Side-chain substitutions in an antibody Fv against acyl carrier protein

The target is acyl carrier protein from Pseudomonadota: MEFDKNAIKEICLRVIEMEEDEIGMDEEFRSFSHIDSLKALDLMTEIERHFQIKLPEKILREFETINGVIAAVERHVSAETMVS

The starting Fv, numbered sequentially along each chain, is: VH: DVQLQESGPSLVKPSQTLSLTCSVTGDSISSDGWSWIRKFPGNRLEYMGYVSAFGIAYYNPSLKSRISITRDTSKNQYYLDLNSVTTEDTATYYCANSRLDYWGQGTLVTVSA VL: DIVLTQSPATLSVTPGNSVSLSCRASQSIDIRLHWYQQKSHESPRLLIKYVDILESGIPSRFSGSGSGTDFTLSINSVETEDFGMYFCQQSWGPDYTFGGGTKLEIK

This is the structural model for those sequences.
Amino acid sequence: MEFDKNAIKEICLRVIEMEEDEIGMDEEFRSFSHIDSLKALDLMTEIERHFQIKLPEKILREFETINGVIAAVERHVSAETMVS
Amino acid sequence: DVQLQESGPSLVKPSQTLSLTCSVTGDSISSDGWSWIRKFPGNRLEYMGYVSAFGIAYYNPSLKSRISITRDTSKNQYYLDLNSVTTEDTATYYCANSRLDYWGQGTLVTVSA
Amino acid sequence: DIVLTQSPATLSVTPGNSVSLSCRASQSIDIRLHWYQQKSHESPRLLIKYVDILESGIPSRFSGSGSGTDFTLSINSVETEDFGMYFCQQSWGPDYTFGGGTKLEIK
Repeated sequence: MEFDKNAIKEICLRVIEMEEDEIGMDEEFRSFSHIDSLKALDLMTEIERHFQIKLPEKILREFETINGVIAAVERHVSAETMVS
Repeated sequence: DVQLQESGPSLVKPSQTLSLTCSVTGDSISSDGWSWIRKFPGNRLEYMGYVSAFGIAYYNPSLKSRISITRDTSKNQYYLDLNSVTTEDTATYYCANSRLDYWGQGTLVTVSA
Repeated sequence: DIVLTQSPATLSVTPGNSVSLSCRASQSIDIRLHWYQQKSHESPRLLIKYVDILESGIPSRFSGSGSGTDFTLSINSVETEDFGMYFCQQSWGPDYTFGGGTKLEIK
């Protein structure tokens, strides 16, 4: 399965309201005061709609950086494909 | 500030296609996802579906492939097409963003012979 | 489908009094429950997201509580502009659903 990592990156940037040059892919969201737990929930919801899946609440623990989100969602999507 | 405005016919005959347009101002439709919701007589709300910021659509299974949601980024508009309507499709139709925090004013569509 | 059951269907209140509106989900939806107000001839207006987070511009007399299957919208000291319909909505999965609504009307 081809996984669209760029789509997740663009979703992250839109939800956290930042431009690509304002945050590094491994830079922690918590270092930015405007990124709060509500934005993490919004991010999870937007990703669920993009992939048409349900993400477990525990995945939020891995939503610490843009790369962290990409990796966590990739693992979850890969696990769902194997079950089906 | 984002604003949404529905437009289209107020009366549609059974078996025809209901077609609505949502015009978005104050933001690019490429920066969000966009939904259609309808409210039946008797105040029941139904989420119909959306088109994502990437142009990928999701549809409520209850609409049985009768529904199509598309967009035209050059016009900053997105569209609802509902095929083969019956009187049960009479409702007020709303466009909204994906988070449902910006809504259009709504447009009443009556399906009647 | 996740069914949201709102009660009561109609609630009559004298302005100045406080009220609570119930929303019950047919399965656990954790905290993915949102509240909307709709006045006559207006579109729905988001009041509260994720159970208890007030949307910008919403008066502090509105509050929410609950988790899992049972949720409550509370209005402390109802004002005349608060009369109208109130809906809950779940975002547990991509198939969003709404409750049947509670009509808040003047007693």

All structures are predicted, and the binding outcomes are computed from their interfaces rather than measured.

1. Heavy-chain Y50D/R99H ranks lower than the starting design, the first incumbent. Tyr50 in CDR-H2 lies against target Arg49 and hydrogen-bonds to its backbone, while Arg99 in CDR-H3 sits near the like-charged target Arg14. The candidate has no reliable pose. Losing the aromatic ring may outweigh any relief of repulsion, but the two effects cannot be separated.

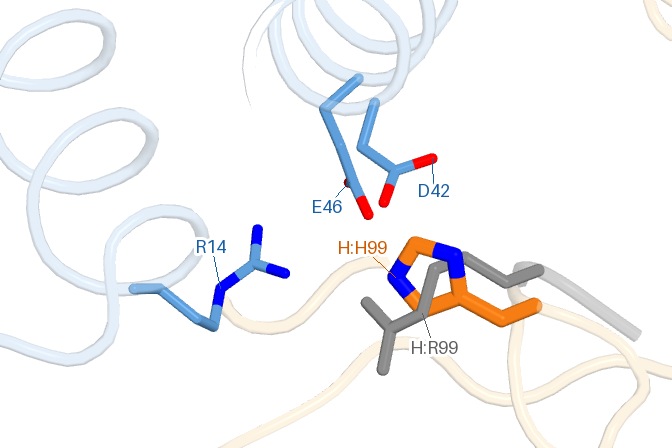
Heavy-chain R99H with target Arg14, Asp42 and Glu46, showing the old side chain in gray, the new in orange and the target in blue. Dashes in these pictures mark polar contacts in a single prediction; the text counts only contacts that most of the models share.

2. Heavy-chain S98R with light-chain Y96E is predicted to destabilize the complex severely. In the incumbent, these CDR3 residues both hydrogen-bond to target Arg49, and Ser98 also bonds to target Glu46. The new charges might seem to complement that pair, yet no dependable pose emerges. Crowding by arginine or loss of the tyrosine ring could be responsible.

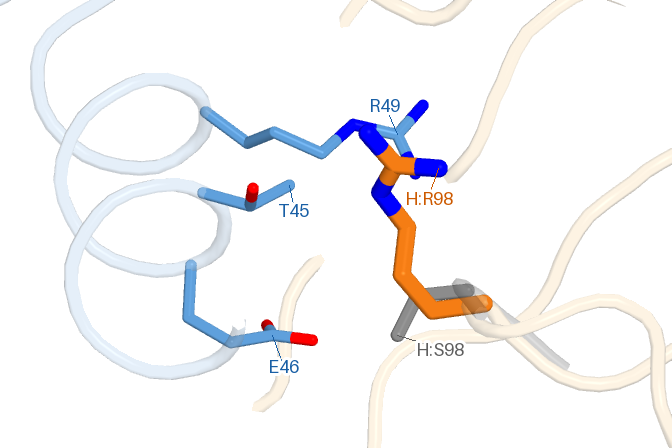
Heavy-chain S98R, overlaid on the earlier pose, with target Thr45, Glu46 and Arg49.

3. With heavy-chain Y58Q, predicted affinity falls sharply. Tyr58 in CDR-H2 rests against target Gln52, and with glutamine the Fv cannot be placed with confidence. A broad, rigid ring probably gives support that a flexible amide cannot.

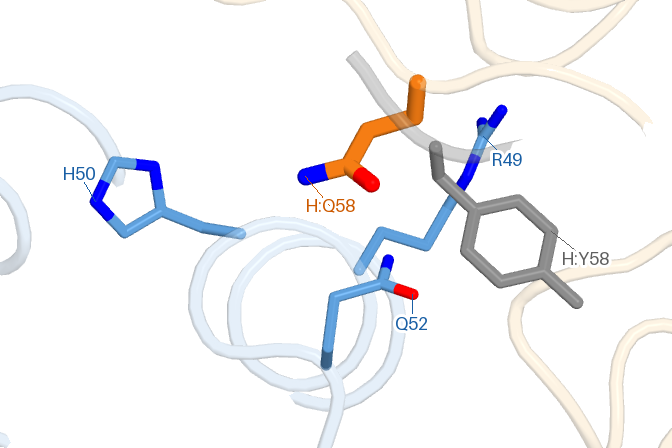
Heavy-chain Y58Q with target Arg49, His50 and Gln52.

4. Light-chain W92L ranks higher and becomes the incumbent. Leucine keeps the contact that tryptophan makes from CDR-L3 to target Lys54, and light-chain Arg32 is no longer close to that lysine. The smaller side chain may let the two positive charges move apart.

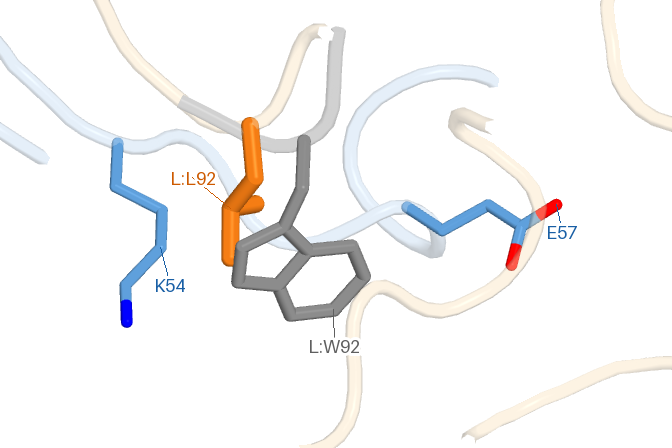
Light-chain W92L with target Lys54 and Glu57.

5. Light-chain Y50R ranks far lower. Tyr50 in CDR-L2 covers target Leu38 and Leu41 and hydrogen-bonds to Asp42, Thr45 and the Leu41 backbone. Arginine yields no trustworthy pose. Although it could in principle pair with Asp42, it probably cannot replace a residue that serves both greasy and polar neighbors.

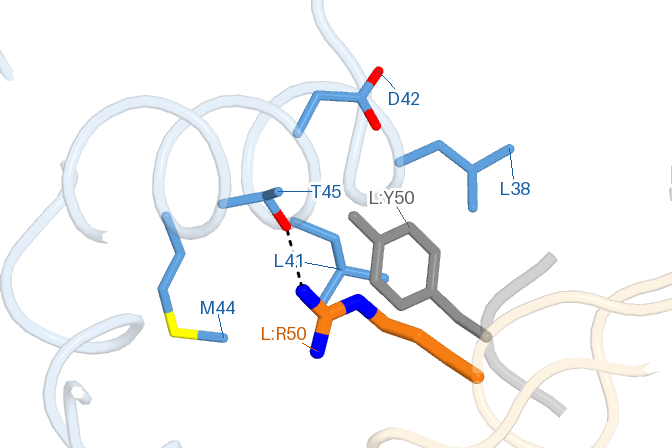
Light-chain Y50R with target Leu38, Leu41, Asp42, Met44 and Thr45.

6. Heavy-chain S98D with light-chain L92F leaves predicted affinity about level, so the incumbent stays. Asp98 trades serine's hydrogen bonds to target Arg49 for a salt bridge, but also lies near the negative target Glu46, so attraction and repulsion may cancel. Phe92 touches target Lys54 as leucine does.

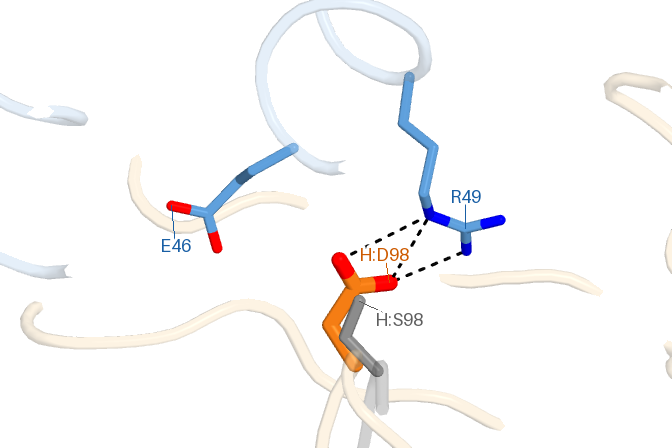
Heavy-chain S98D with target Glu46 and Arg49.

7. Light-chain Y96W is predicted to stabilize the complex greatly and is carried forward. Tryptophan gives up tyrosine's hydrogen bond to target Arg49 but lies against both Arg49 and Thr45. The light-chain Gly93 backbone gains a hydrogen bond to target Glu48, and heavy-chain Asp32 is no longer near target Glu46. Wider aromatic coverage appears to be worth more than the lost bond.

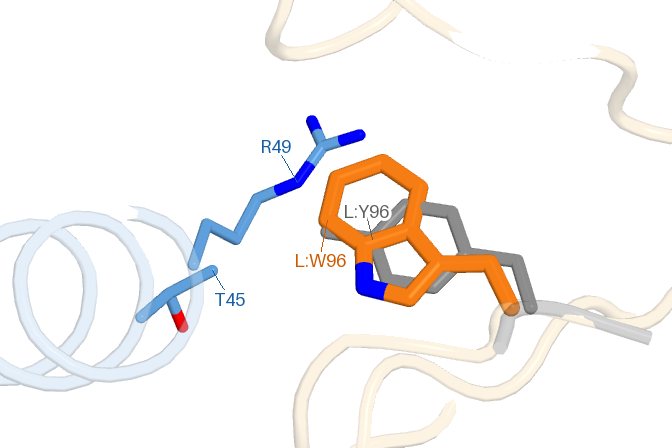
Light-chain Y96W with target Thr45 and Arg49.

8. Predicted affinity falls steeply with light-chain W96E. Glutamate forms a salt bridge with target Arg49 but loses the ring's packing against Thr45 and Arg49. Hydrogen bonds from heavy-chain Tyr47 to Arg49 and from light-chain Gly93 to target Glu48 also vanish, though heavy-chain Tyr58 gains one to the target His50 backbone. Charge pairing seems a poor replacement for shape here.

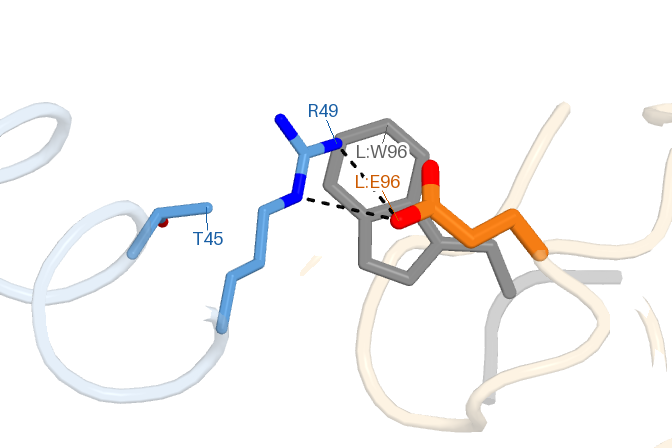
Light-chain W96E with target Thr45 and Arg49.

9. Light-chain D30E/I31R ranks higher, and both CDR-L1 substitutions enter the incumbent. Previously, Asp30 merely sits near the like-charged target Glu57, and Ile31 grazes the target. Both new residues lie against Glu57, with Glu30 hydrogen-bonding to its backbone despite the charge and Arg31 bonding through its own backbone. Salt bridges also form from light-chain Arg32 to Glu57 and from heavy-chain Arg99 to target Asp42, while heavy-chain Ser98 loses a bond to target Arg49. Longer reach may help, but neither substitution can be credited alone.

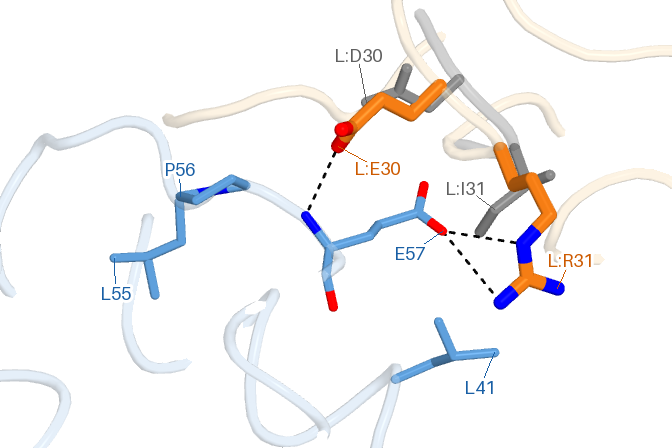
Light-chain D30E/I31R with target Leu41, Leu55, Pro56 and Glu57.

10. Heavy-chain A53N ranks about even with the incumbent and is not kept. Alanine in CDR-H2 already touches target Arg14, and asparagine adds a hydrogen bond to it. That bond may do little more than replace bonds to water.

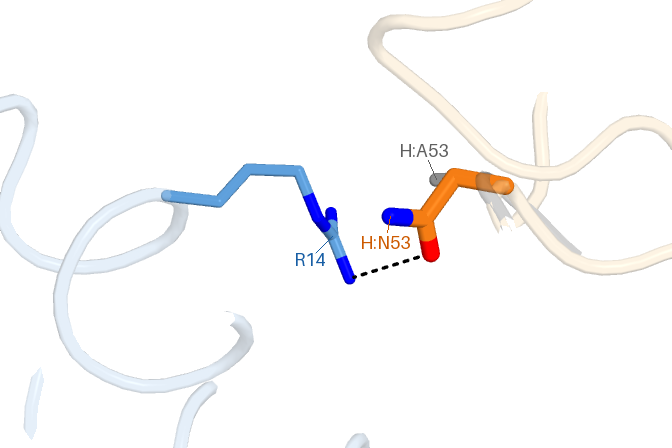
Heavy-chain A53N with target Arg14.

11. Light-chain R32N is predicted to destabilize the complex strongly, leaving no convincing pose. From CDR-L1, Arg32 forms salt bridges with target Glu48 and Glu57, lies against Met44 and hydrogen-bonds to the Leu55 backbone. Asparagine, short and neutral, presumably cannot span these partners.

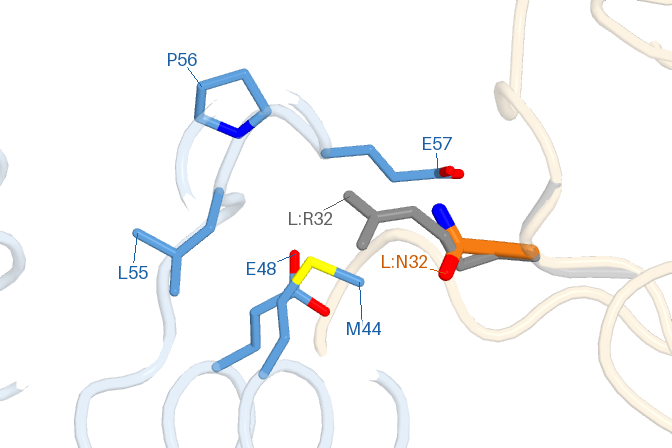
Light-chain R32N, overlaid on the earlier pose, with target Met44, Glu48, Leu55, Pro56 and Glu57.

12. Light-chain E30S/W96Y ranks far below the incumbent. Ser30 still touches target Glu57, but the hydrogen bonds from light-chain positions 30 and 31 to that residue disappear. Tyr96 regains its bond to target Arg49 and loses contact with Thr45. Several new heavy-chain hydrogen bonds do not compensate. Candidate 7 suggests that the return to tyrosine is costly, while serine's share is unknown.

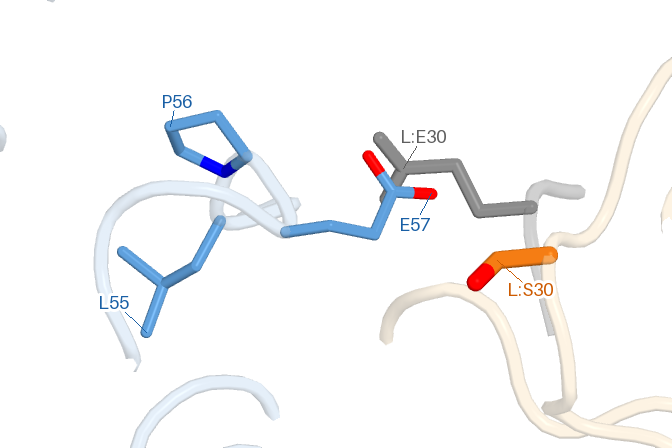
Light-chain E30S with target Leu55, Pro56 and Glu57.

13. For light-chain I53V/G93R, predicted affinity falls a long way. Val53 in CDR-L2 settles against target Leu38, which isoleucine only brushes. Arg93 makes no lasting target contact, losing glycine's backbone bond to target Glu48. Light-chain Glu30 leaves target Glu57 for a salt bridge with Lys54, and light-chain Arg32 again nears that lysine. Replacing glycine may distort CDR-L3, although the pairing leaves the cause uncertain.

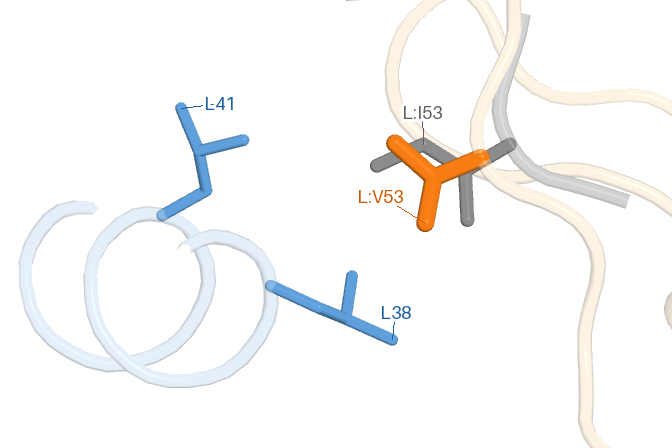
Light-chain I53V with target Leu38 and Leu41.

14. Light-chain R32H ranks much lower and gives no credible pose. Histidine is shorter than arginine and mostly uncharged at neutral pH, so it is unlikely to bridge target Glu48 and Glu57. Together with asparagine, it points to a need for both length and positive charge.

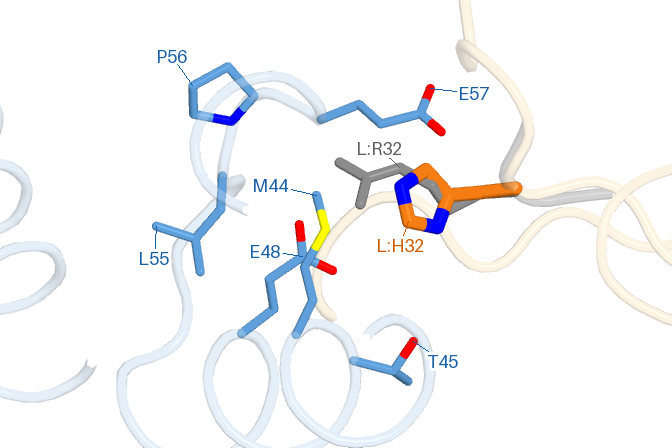
Light-chain R32H with target Met44, Thr45, Glu48, Leu55, Pro56 and Glu57.

15. Heavy-chain R99T leaves predicted affinity essentially unchanged, and the incumbent stands. Arg99 touches target Asp42 and forms a salt bridge with it, whereas threonine makes no persistent contact. The bridge appears dispensable, for reasons the contacts do not reveal.

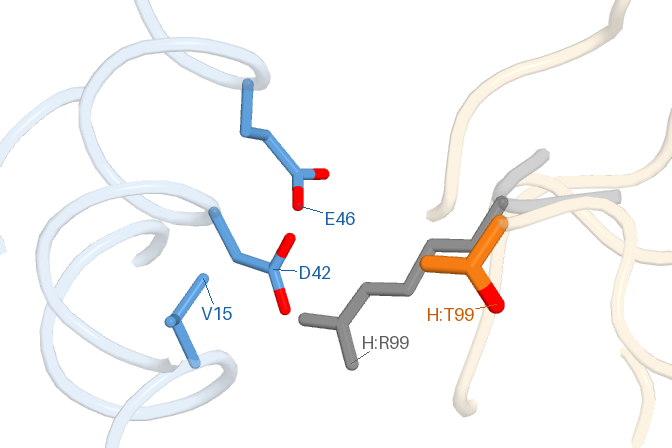
Heavy-chain R99T with target Val15, Asp42 and Glu46.

The best design is candidate 9, which carries light-chain D30E/I31R/W92L/Y96W, has a confidently predicted interface and ranks far above the start: VH: DVQLQESGPSLVKPSQTLSLTCSVTGDSISSDGWSWIRKFPGNRLEYMGYVSAFGIAYYNPSLKSRISITRDTSKNQYYLDLNSVTTEDTATYYCANSRLDYWGQGTLVTVSA VL: DIVLTQSPATLSVTPGNSVSLSCRASQSIERRLHWYQQKSHESPRLLIKYVDILESGIPSRFSGSGSGTDFTLSINSVETEDFGMYFCQQSLGPDWTFGGGTKLEIK

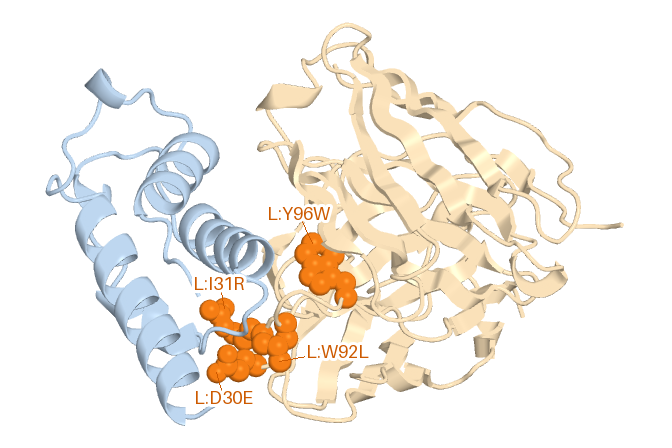
The final complex, with the target in pale blue, the binder in pale orange and the substituted side chains as orange spheres.

The predictions favor aromatic side chains along the target's helical surface: light-chain Trp96 against Thr45 and Arg49, light-chain Tyr50 over Leu38 and Leu41, and heavy-chain Tyr58 beside Arg49, His50 and Gln52. Heavy-chain Tyr50 and Phe54 also pack against the target, though neither is tested alone. The clearest need for charge is at light-chain Arg32, between target Glu48 and Glu57. Nearby in the light chain, the Glu30/Arg31 pair is favored at target Glu57, leucine is preferred to tryptophan at position 92, and Gly93 is probably best preserved.

The substitutions to avoid are those that trade the key rings for charged or flexible polar groups, or that shorten and neutralize light-chain Arg32. An extra hydrogen bond or salt bridge, as at heavy-chain positions 53, 98 and 99, brings no evident predicted gain.